# Minibinder substitutions against a RimJ/RimL family N-acetyltransferase

The target was a RimJ/RimL family protein N-acetyltransferase from *Paraliobacillus ryukyuensis*.

Target sequence: MKLTGDQLKVTQLTEKHVRLLLRHRLDFFREFNIPYEKSWPSNAISIALPLYYDQLLKKEQSNLFGPCMIQLLLTNQIIGEFNLKQIDHCIEIGYHIFPRHRNNGYATEALKLVCKYIDQIKEIDLIRAYCYKNNKISLHILKKIGFQIKIIEDVITLERGKEA

Starting binder sequence: MIFFFISFSVFWMVRFLQELKEELKENPTSEIYVQEVEEIIEELENQDSKNADEFLKKLAKLRERLLEYIRSRK

Computed backbone of the complex, before any changes:
Amino acid sequence: MKLTGDQLKVTQLTEKHVRLLLRHRLDFFREFNIPYEKSWPSNAISIALPLYYDQLLKKEQSNLFGPCMIQLLLTNQIIGEFNLKQIDHCIEIGYHIFPRHRNNGYATEALKLVCKYIDQIKEIDLIRAYCYKNNKISLHILKKIGFQIKIIEDVITLERGKEA
Amino acid sequence: MIFFFISFSVFWMVRFLQELKEELKENPTSEIYVQEVEEIIEELENQDSKNADEFLKKLAKLRERLLEYIRSRK
């Protein structure tokens, strides 16, 4: 998966990406000519990479989803991350824009790109997101893109149906 | 404020670690890591104010053990 918008691209990590990240993180930035970013990959993605790599090598699934990097088109700089996980006919999503890149519309653009991509997948009926209830900015963005609140706990569950 | 950003990442990290735990339980050679994964999940869910450096060392150690596990399956 590689999605290109007006200002950014969302690229799912390939076998080569993950191999370099697991071997030596600095080699990843050098090999792909990506400006160094100390905040990426996040701890969450870093701990998931070994199992994601194993899944990539097995090639048992035709639609393997996983961690993505979000990059600016102009500079190739990584500004955040996205993750996709398929559970039956649902894709769970999560995203994170680094603090210094927030308030530029990047989260909204990345979400629109990914949701539009998922809308084209015949086997998927639902997109699910989770947001802590005190994260009002993310809640606002998700609602604006068509997500509806389904469960209200400390972590809010939001869902968006497919759009034609 | 910093905990807000950590909380979103913490949610995804806990989900990844829960999946990892279940996969590690399925193989006797990897079951020895399950306790370590459970301890990390508890630290994340309790949002303990413990030393962040010590927690990052635990994550790095776990990542190394996961790489060993994957290589042993060749």
């Amino acid at each position: 998966m590689k999605l290109t918008g007006d200002q950014l691209k969302v690229t799912q990590l390939t076998e080569k990406h993950v191999r370099l990240l697991l071997r030596h993180r600095l080699d990843f930035f050098r090999e792909f000519n990506i400006p160094y970013e100390k905040s990426w990959p996040s701890n969450a993605i870093s701990i998931a990479l070994p199992l994601y790599y194993d899944q990539l090598l097995k090639k048992e699934q035709s639609n393997l989803f996983g961690p993505c990097m979000i990059q600016l088109l102009l500079t190739n700089q990584i500004i955040g991350e996205f993750n996709l996980k398929q559970i039956d006919h649902c894709i769970e999503i999560g995203y994170h824009i680094f603090p210094r890149h927030r308030n530029n519309g990047y989260a909204t653009e990345a979400l629109k790109l990914v949701c539009k991509y998922i809308d084209q997948i015949k086997e998927i009926d639902l997109i699910r997101a989770y947001c802590y209830k005190n994260n009002k900015i993310s809640l606002h963005i998700l609602k604006k893109i068509g997500f509806q609140i389904k469960i209200i706990e400390d972590v809010i569950t939001l869902e968006r149906g497919k759009e034609a | 404020m910093i905990f807000f950003f950590i909380s979103f990442s913490v949610f995804w990290m806990v989900r990844f670690l829960q999946e990892l735990k279940e996969e590690l339980k399925e193989n006797p050679t990897s079951e020895i890591y399950v306790q370590e994964v459970e301890e990390i999940i508890e630290e994340l869910e309790n949002q303990d104010s413990k030393n962040a450096d010590e927690f990052l060392k635990k994550l790095a150690k776990l990542r190394e053990r996961l790489l060993e596990y994957i290589r042993s399956r060749k």

All structures and binding outcomes were computed predictions, not measurements.

## Round 1

F5L, W12Y, R15K and L20M were combined. Binder F5 had contacted target P99 and R102, W12 target E92–G94, and L20 target L51, while R15 formed a salt bridge with target E92. The predicted binding verdict was neutral, and the starting design remained the incumbent. The variant could not be placed reliably, leaving its contacts unknown.

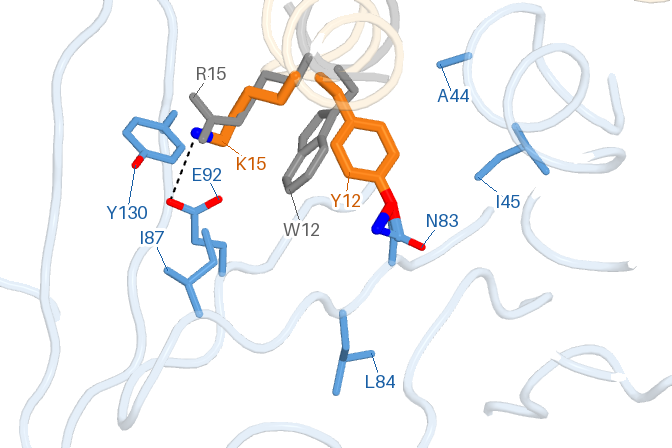
W12Y and R15K near target N83, E92 and Y130, with old side chains gray, new ones orange and target residues blue. Here and below, any dashes link polar atoms that lie close in one sampled model; a bond that most other predictions lack is treated as absent in the text.

## Round 2

R63I replaced an arginine that hydrogen-bonded to the target L21 backbone and touched L22 and P50. Predicted affinity declined, and the variant was discarded. Its pose was uncertain, but isoleucine's side chain cannot make that hydrogen bond, which may have mattered in this background.

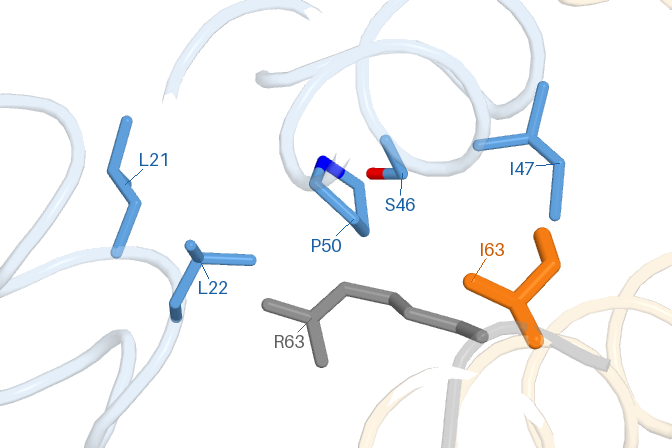
R63I, laid onto the earlier design's pose, near target L21, L22 and P50.

## Round 3

I70R replaced an isoleucine resting against target P50 and D54. The computed binding call was a loss, so the incumbent stood. No dependable pose emerged. Despite the nearby acid, the site may prefer compact, nonpolar packing to a long, charged side chain.

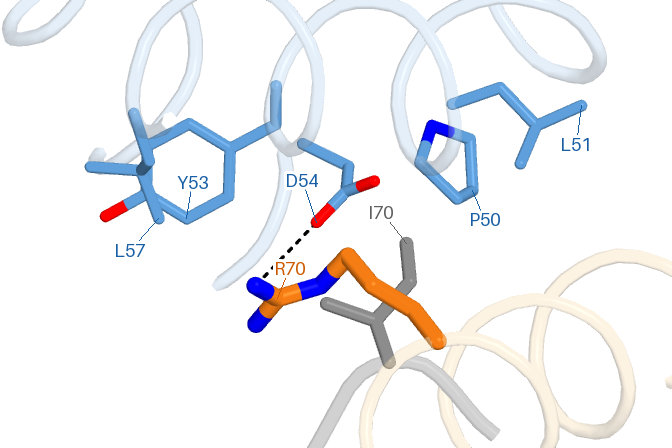
I70R near target P50 and D54.

## Round 4

F16N removed a ring lying against target A44, A48 and N83. In the prediction, it left complex formation essentially unaffected and was not retained. Binder N16 still touched target A48 and hydrogen-bonded to the A44 backbone, while binder E19 gained a hydrogen bond to target Q55. These bonds may have offset the lost aromatic packing.

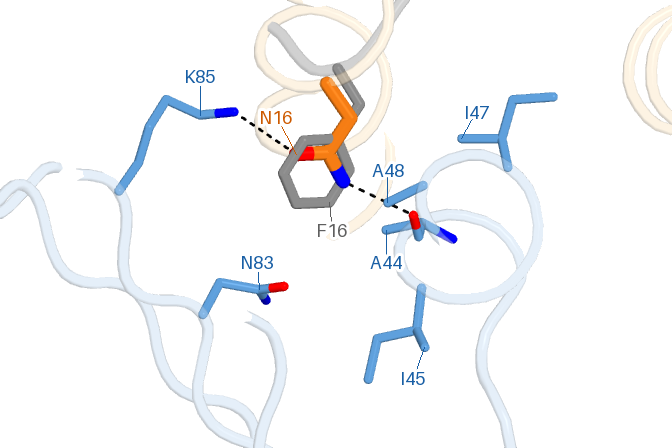
F16N near target A44, A48 and N83.

## Round 5

R15K, F16I, L17I and R63Y were combined. Binder R15 had paired with target E92, F16 had contacted target A44, A48 and N83, L17 had grazed target I47, and R63 had bonded to the target L21 backbone. The predicted verdict was unfavorable, and the set was dropped. Without a trustworthy pose, the loss could not be traced to any one substitution.

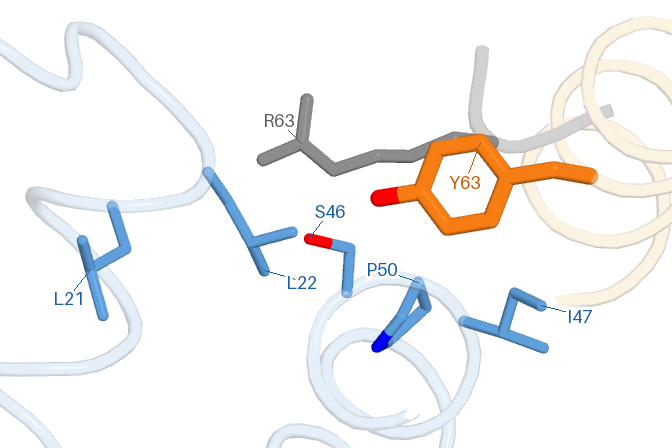
R63Y near target L21, L22 and P50.

## Round 6

F11L, R15K, L56Y and L67M came next. Binder F11 had contacted target Y130, Y132 and V155, R15 target E92, L67 target L22 and P50, and L56, marginally, target N43. Predicted affinity held steady, and the incumbent stayed.

Binder L11 and M67 preserved the earlier contacts, with L11 adding target C131, and Y56 settled against target N43. Binder K15 touched target Y130 but lost the salt bridge, while K74 gained one with target D54. The changes may have balanced out.

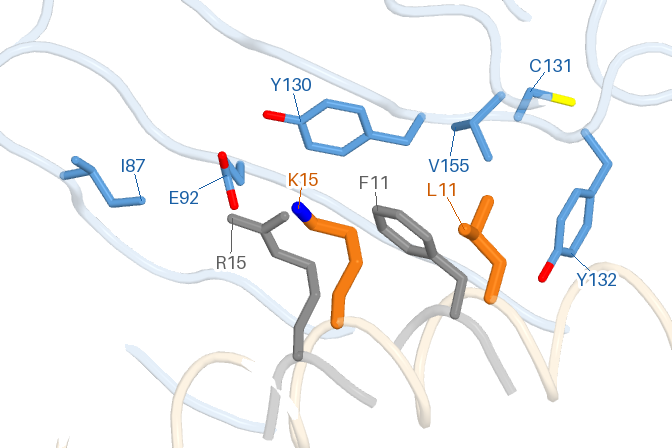
F11L and R15K near target E92, Y130, Y132 and V155.

## Round 7

F5H and L17F altered a ring touching target P99 and R102 and a leucine at the edge of target I47. The modelled binding call was a loss, and neither was kept. The pose was unresolved, so the effects of added polarity at position 5 and added bulk at 17 remained unclear.

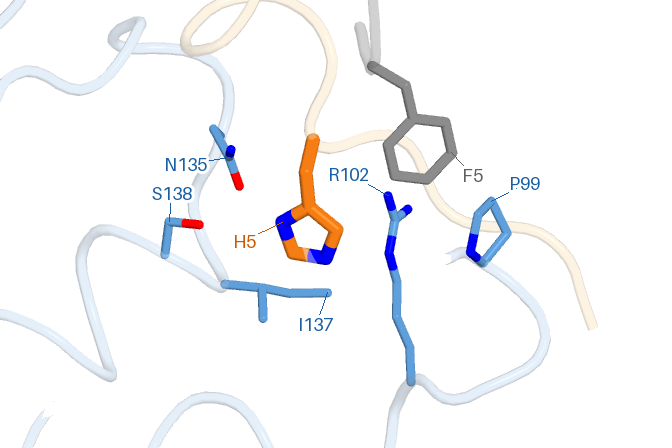
F5H, laid onto the earlier design's pose, near target P99 and R102.

## Round 8

F4W and S9E were paired. Binder F4 had no consistent target contact, and S9 only brushed target A44 and H96. The pair was predicted to favor complex formation, and the variant became the incumbent.

Binder E9 reached target S42 and A44 and hydrogen-bonded to the N43 backbone, whereas W4 merely grazed N43. Binder I6 also gained contact with target H96. Glutamate's longer reach was a plausible contributor, although neither substitution was tested alone.

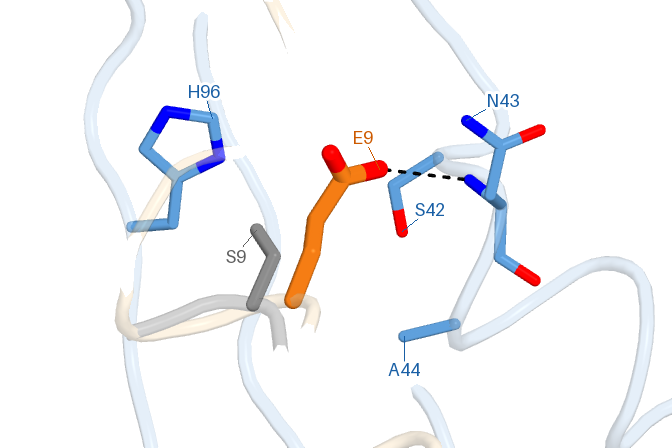
S9E near target S42, N43 and A44.

## Round 9

E9Y, M13W, E19S and R63F were combined. Binder E9 and M13 had engaged target N43 and A44, E19 had bonded to target Q55 and K85, and R63 to the target L21 and S46 backbones. The predicted verdict was strongly unfavorable, and all four were discarded. No reliable pose was obtained. Removing several polar links while introducing three aromatic side chains probably disrupted the fit.

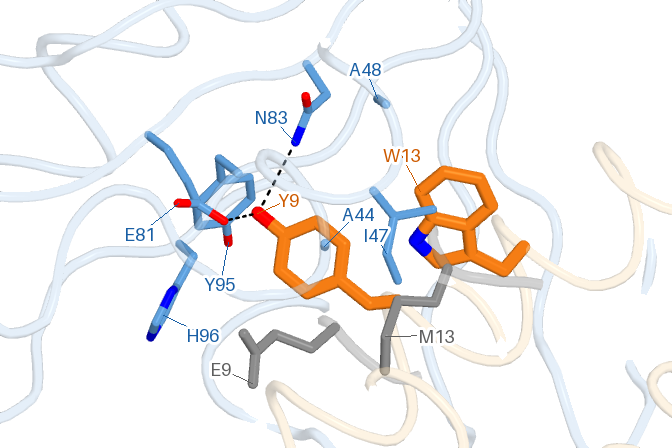
E9Y and M13W near target A44, I47 and H96.

## Round 10

I6V shortened a binder loop residue lying against target H96. Computed affinity was about unchanged, and I6 was retained. Valine kept only slight contact, while binder E9 added a hydrogen bond to target N43 and lost contact with A44. The extra carbon at position 6 appeared to matter little.

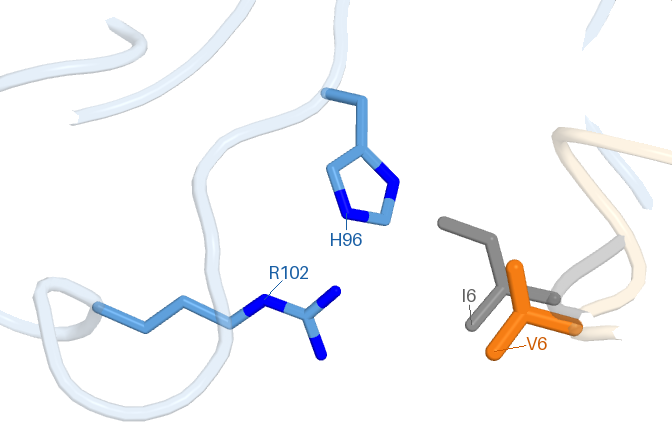
I6V near target H96 and R102.

## Round 11

E23Y replaced a glutamate that touched target L51 and paired with K58, but also sat near the like-charged D54. The predicted binding call was a gain, giving a new incumbent. Binder Y23 kept the contact with target L51. Relieving repulsion and setting a ring against leucine likely outweighed the lost salt bridge.

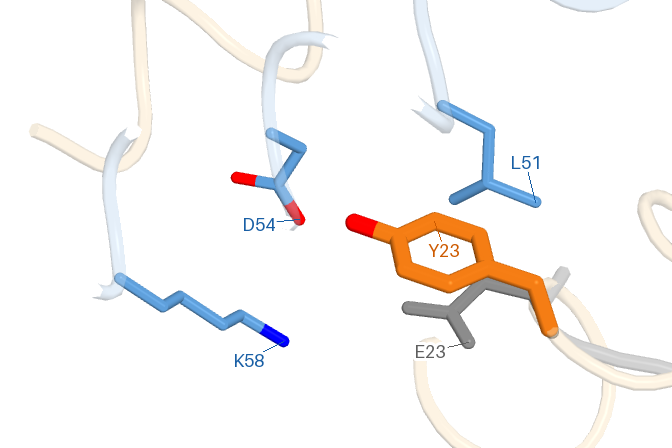
E23Y near target L51, D54 and K58.

## Round 12

F8Y added a hydroxyl to a ring lying against target E81, G94, Y95 and H96. It was predicted to favor complex formation and was carried forward. Binder Y8 preserved those contacts and hydrogen-bonded to target E81 and N83, while binder W12 gained contact with N83. The hydroxyl probably satisfied polar groups that phenylalanine could not.

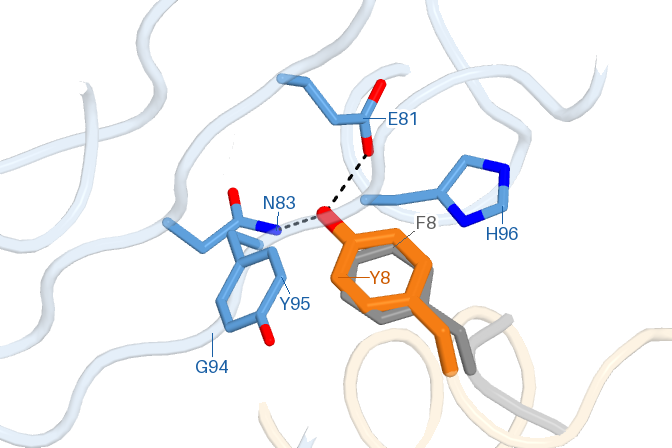
F8Y near target E81, N83 and H96.

## Round 13

L20M, R63I and K74R were combined. Binder L20 had skimmed target L51, R63 had touched target P50 and bonded to the S46 backbone, and K74 had paired with target D54. The predicted verdict was favorable, and all three entered the incumbent.

Binder I63 nestled against target S46, I47 and P50, and R74 kept the salt bridge while touching target L57. Binder M20 made only light contacts. Broader nonpolar packing may have helped, but R63I alone had been unfavorable in round 2, so any benefit apparently depended on the other substitutions present.

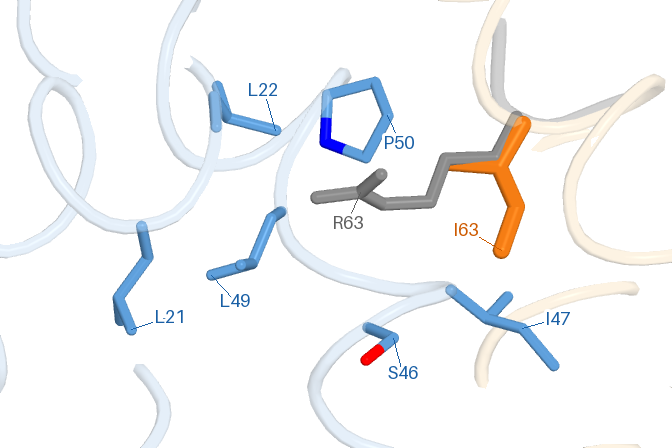
R63I near target S46, I47 and P50.

## Round 14

S7E, R15K, E19D and R71E followed. Binder S7 had touched target Y132, R15 and E19 had paired with target E92 and K85 respectively, and R71 had no persistent target contact. Predicted affinity improved, and the set was adopted.

Both salt bridges survived. Binder K15 added contact with target Y130, D19 lost contact with target L51, E7 stayed against target Y132, and E71 remained unengaged. These small differences did not clearly explain the gain.

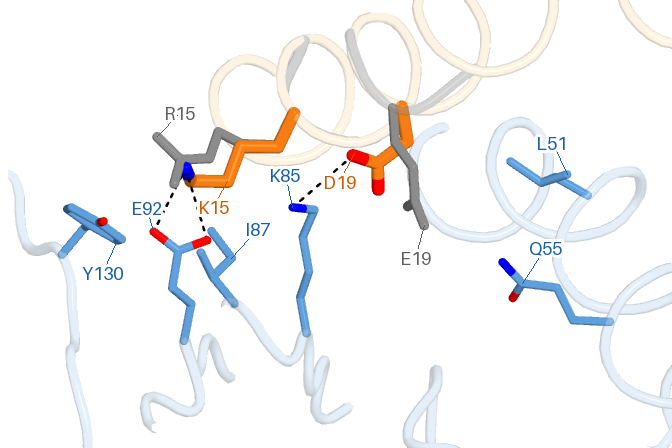
R15K and E19D near target K85, E92 and Y130.

## Round 15

I2M, F16R and I70S were combined. Binder I2 had no lasting target contact, F16 lay against target A44, I47, A48 and N83, and I70 against target P50 and D54. The computed binding call was a large loss, and the incumbent stood.

The pose shifted. Binder R16 paired with target E92 but approached the like-charged K85, S70 traded its packing for a hydrogen bond to target D54, and Y8 lost target E81. Binder M2 remained unengaged. Repulsion and lost packing may both have contributed.

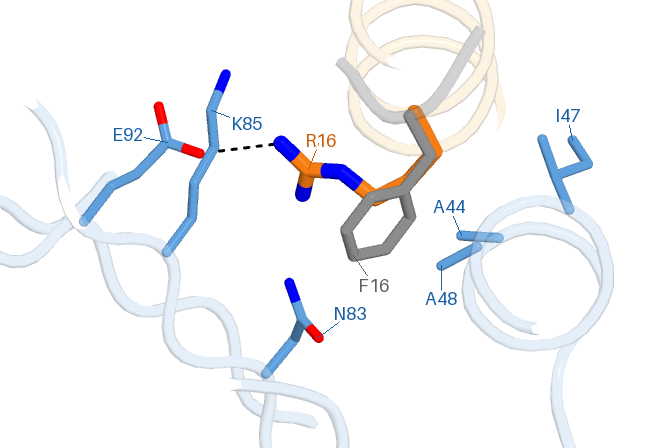
F16R near target A48, K85 and E92.

## Round 16

W12Y replaced an indole spanning target N83, E92, I93 and G94. It was predicted to disfavor complex formation and was not kept. Binder Y12 hydrogen-bonded to the target I93 backbone but lay against G94 alone, and binder Y8 lost its bond to target N83. The smaller ring probably covered this surface less well, although the combination containing it in round 1 had been neutral.

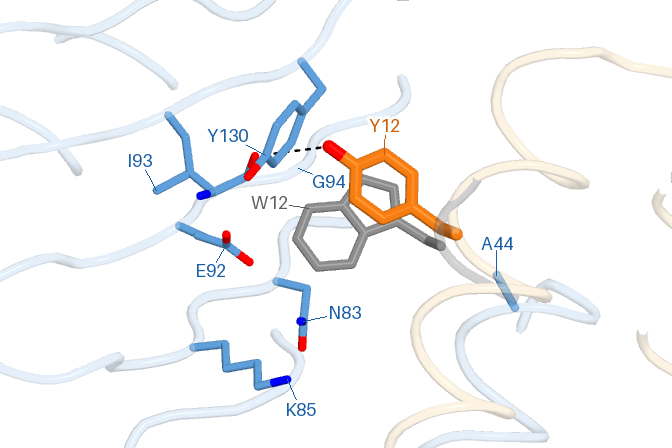
W12Y near target N83, E92, I93 and G94.

## Final design and target preferences

The round 14 design was the best overall, with a confidently modelled interface and far better predicted binding than the start. It carried F4W, S7E, F8Y, S9E, R15K, E19D, L20M, E23Y, R63I, R71E and K74R.

Final binder sequence: MIFWFIEYEVFWMVKFLQDMKEYLKENPTSEIYVQEVEEIIEELENQDSKNADEFLKKLAKLIERLLEYIESRR

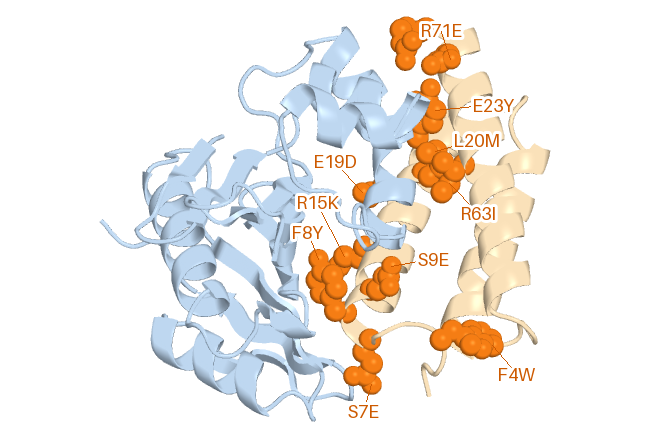
The final complex, with the target pale blue, the binder pale orange and side chains differing from the start as orange spheres.

On the binder's first helix, the predictions favored aromatic residues against the target's strands: tyrosine at 8 to bond with target E81 and N83, and tryptophan at 12 to cover E92–G94. They also favored an uncharged ring at 23, beside target L51 and D54. Less directly, they supported glutamate at 9 for target N43, a base at 15 for E92 and an acid at 19 for K85. Binder F11 covered target Y130 and V155, while M13 and F16 covered A44 and I47, although asparagine was tolerated at 16.

On the third helix, the best model placed nonpolar I63, L67 and I70 around target P50, followed by binder R74 paired with target D54. The preference at 63 depended on context.

The predictions argued against a smaller ring at 12, an acid at 23 and arginine at 70. Arginine at 16, serine at 70 and aromatic residues at 63 also warranted caution, though they appeared only in unfavorable combinations.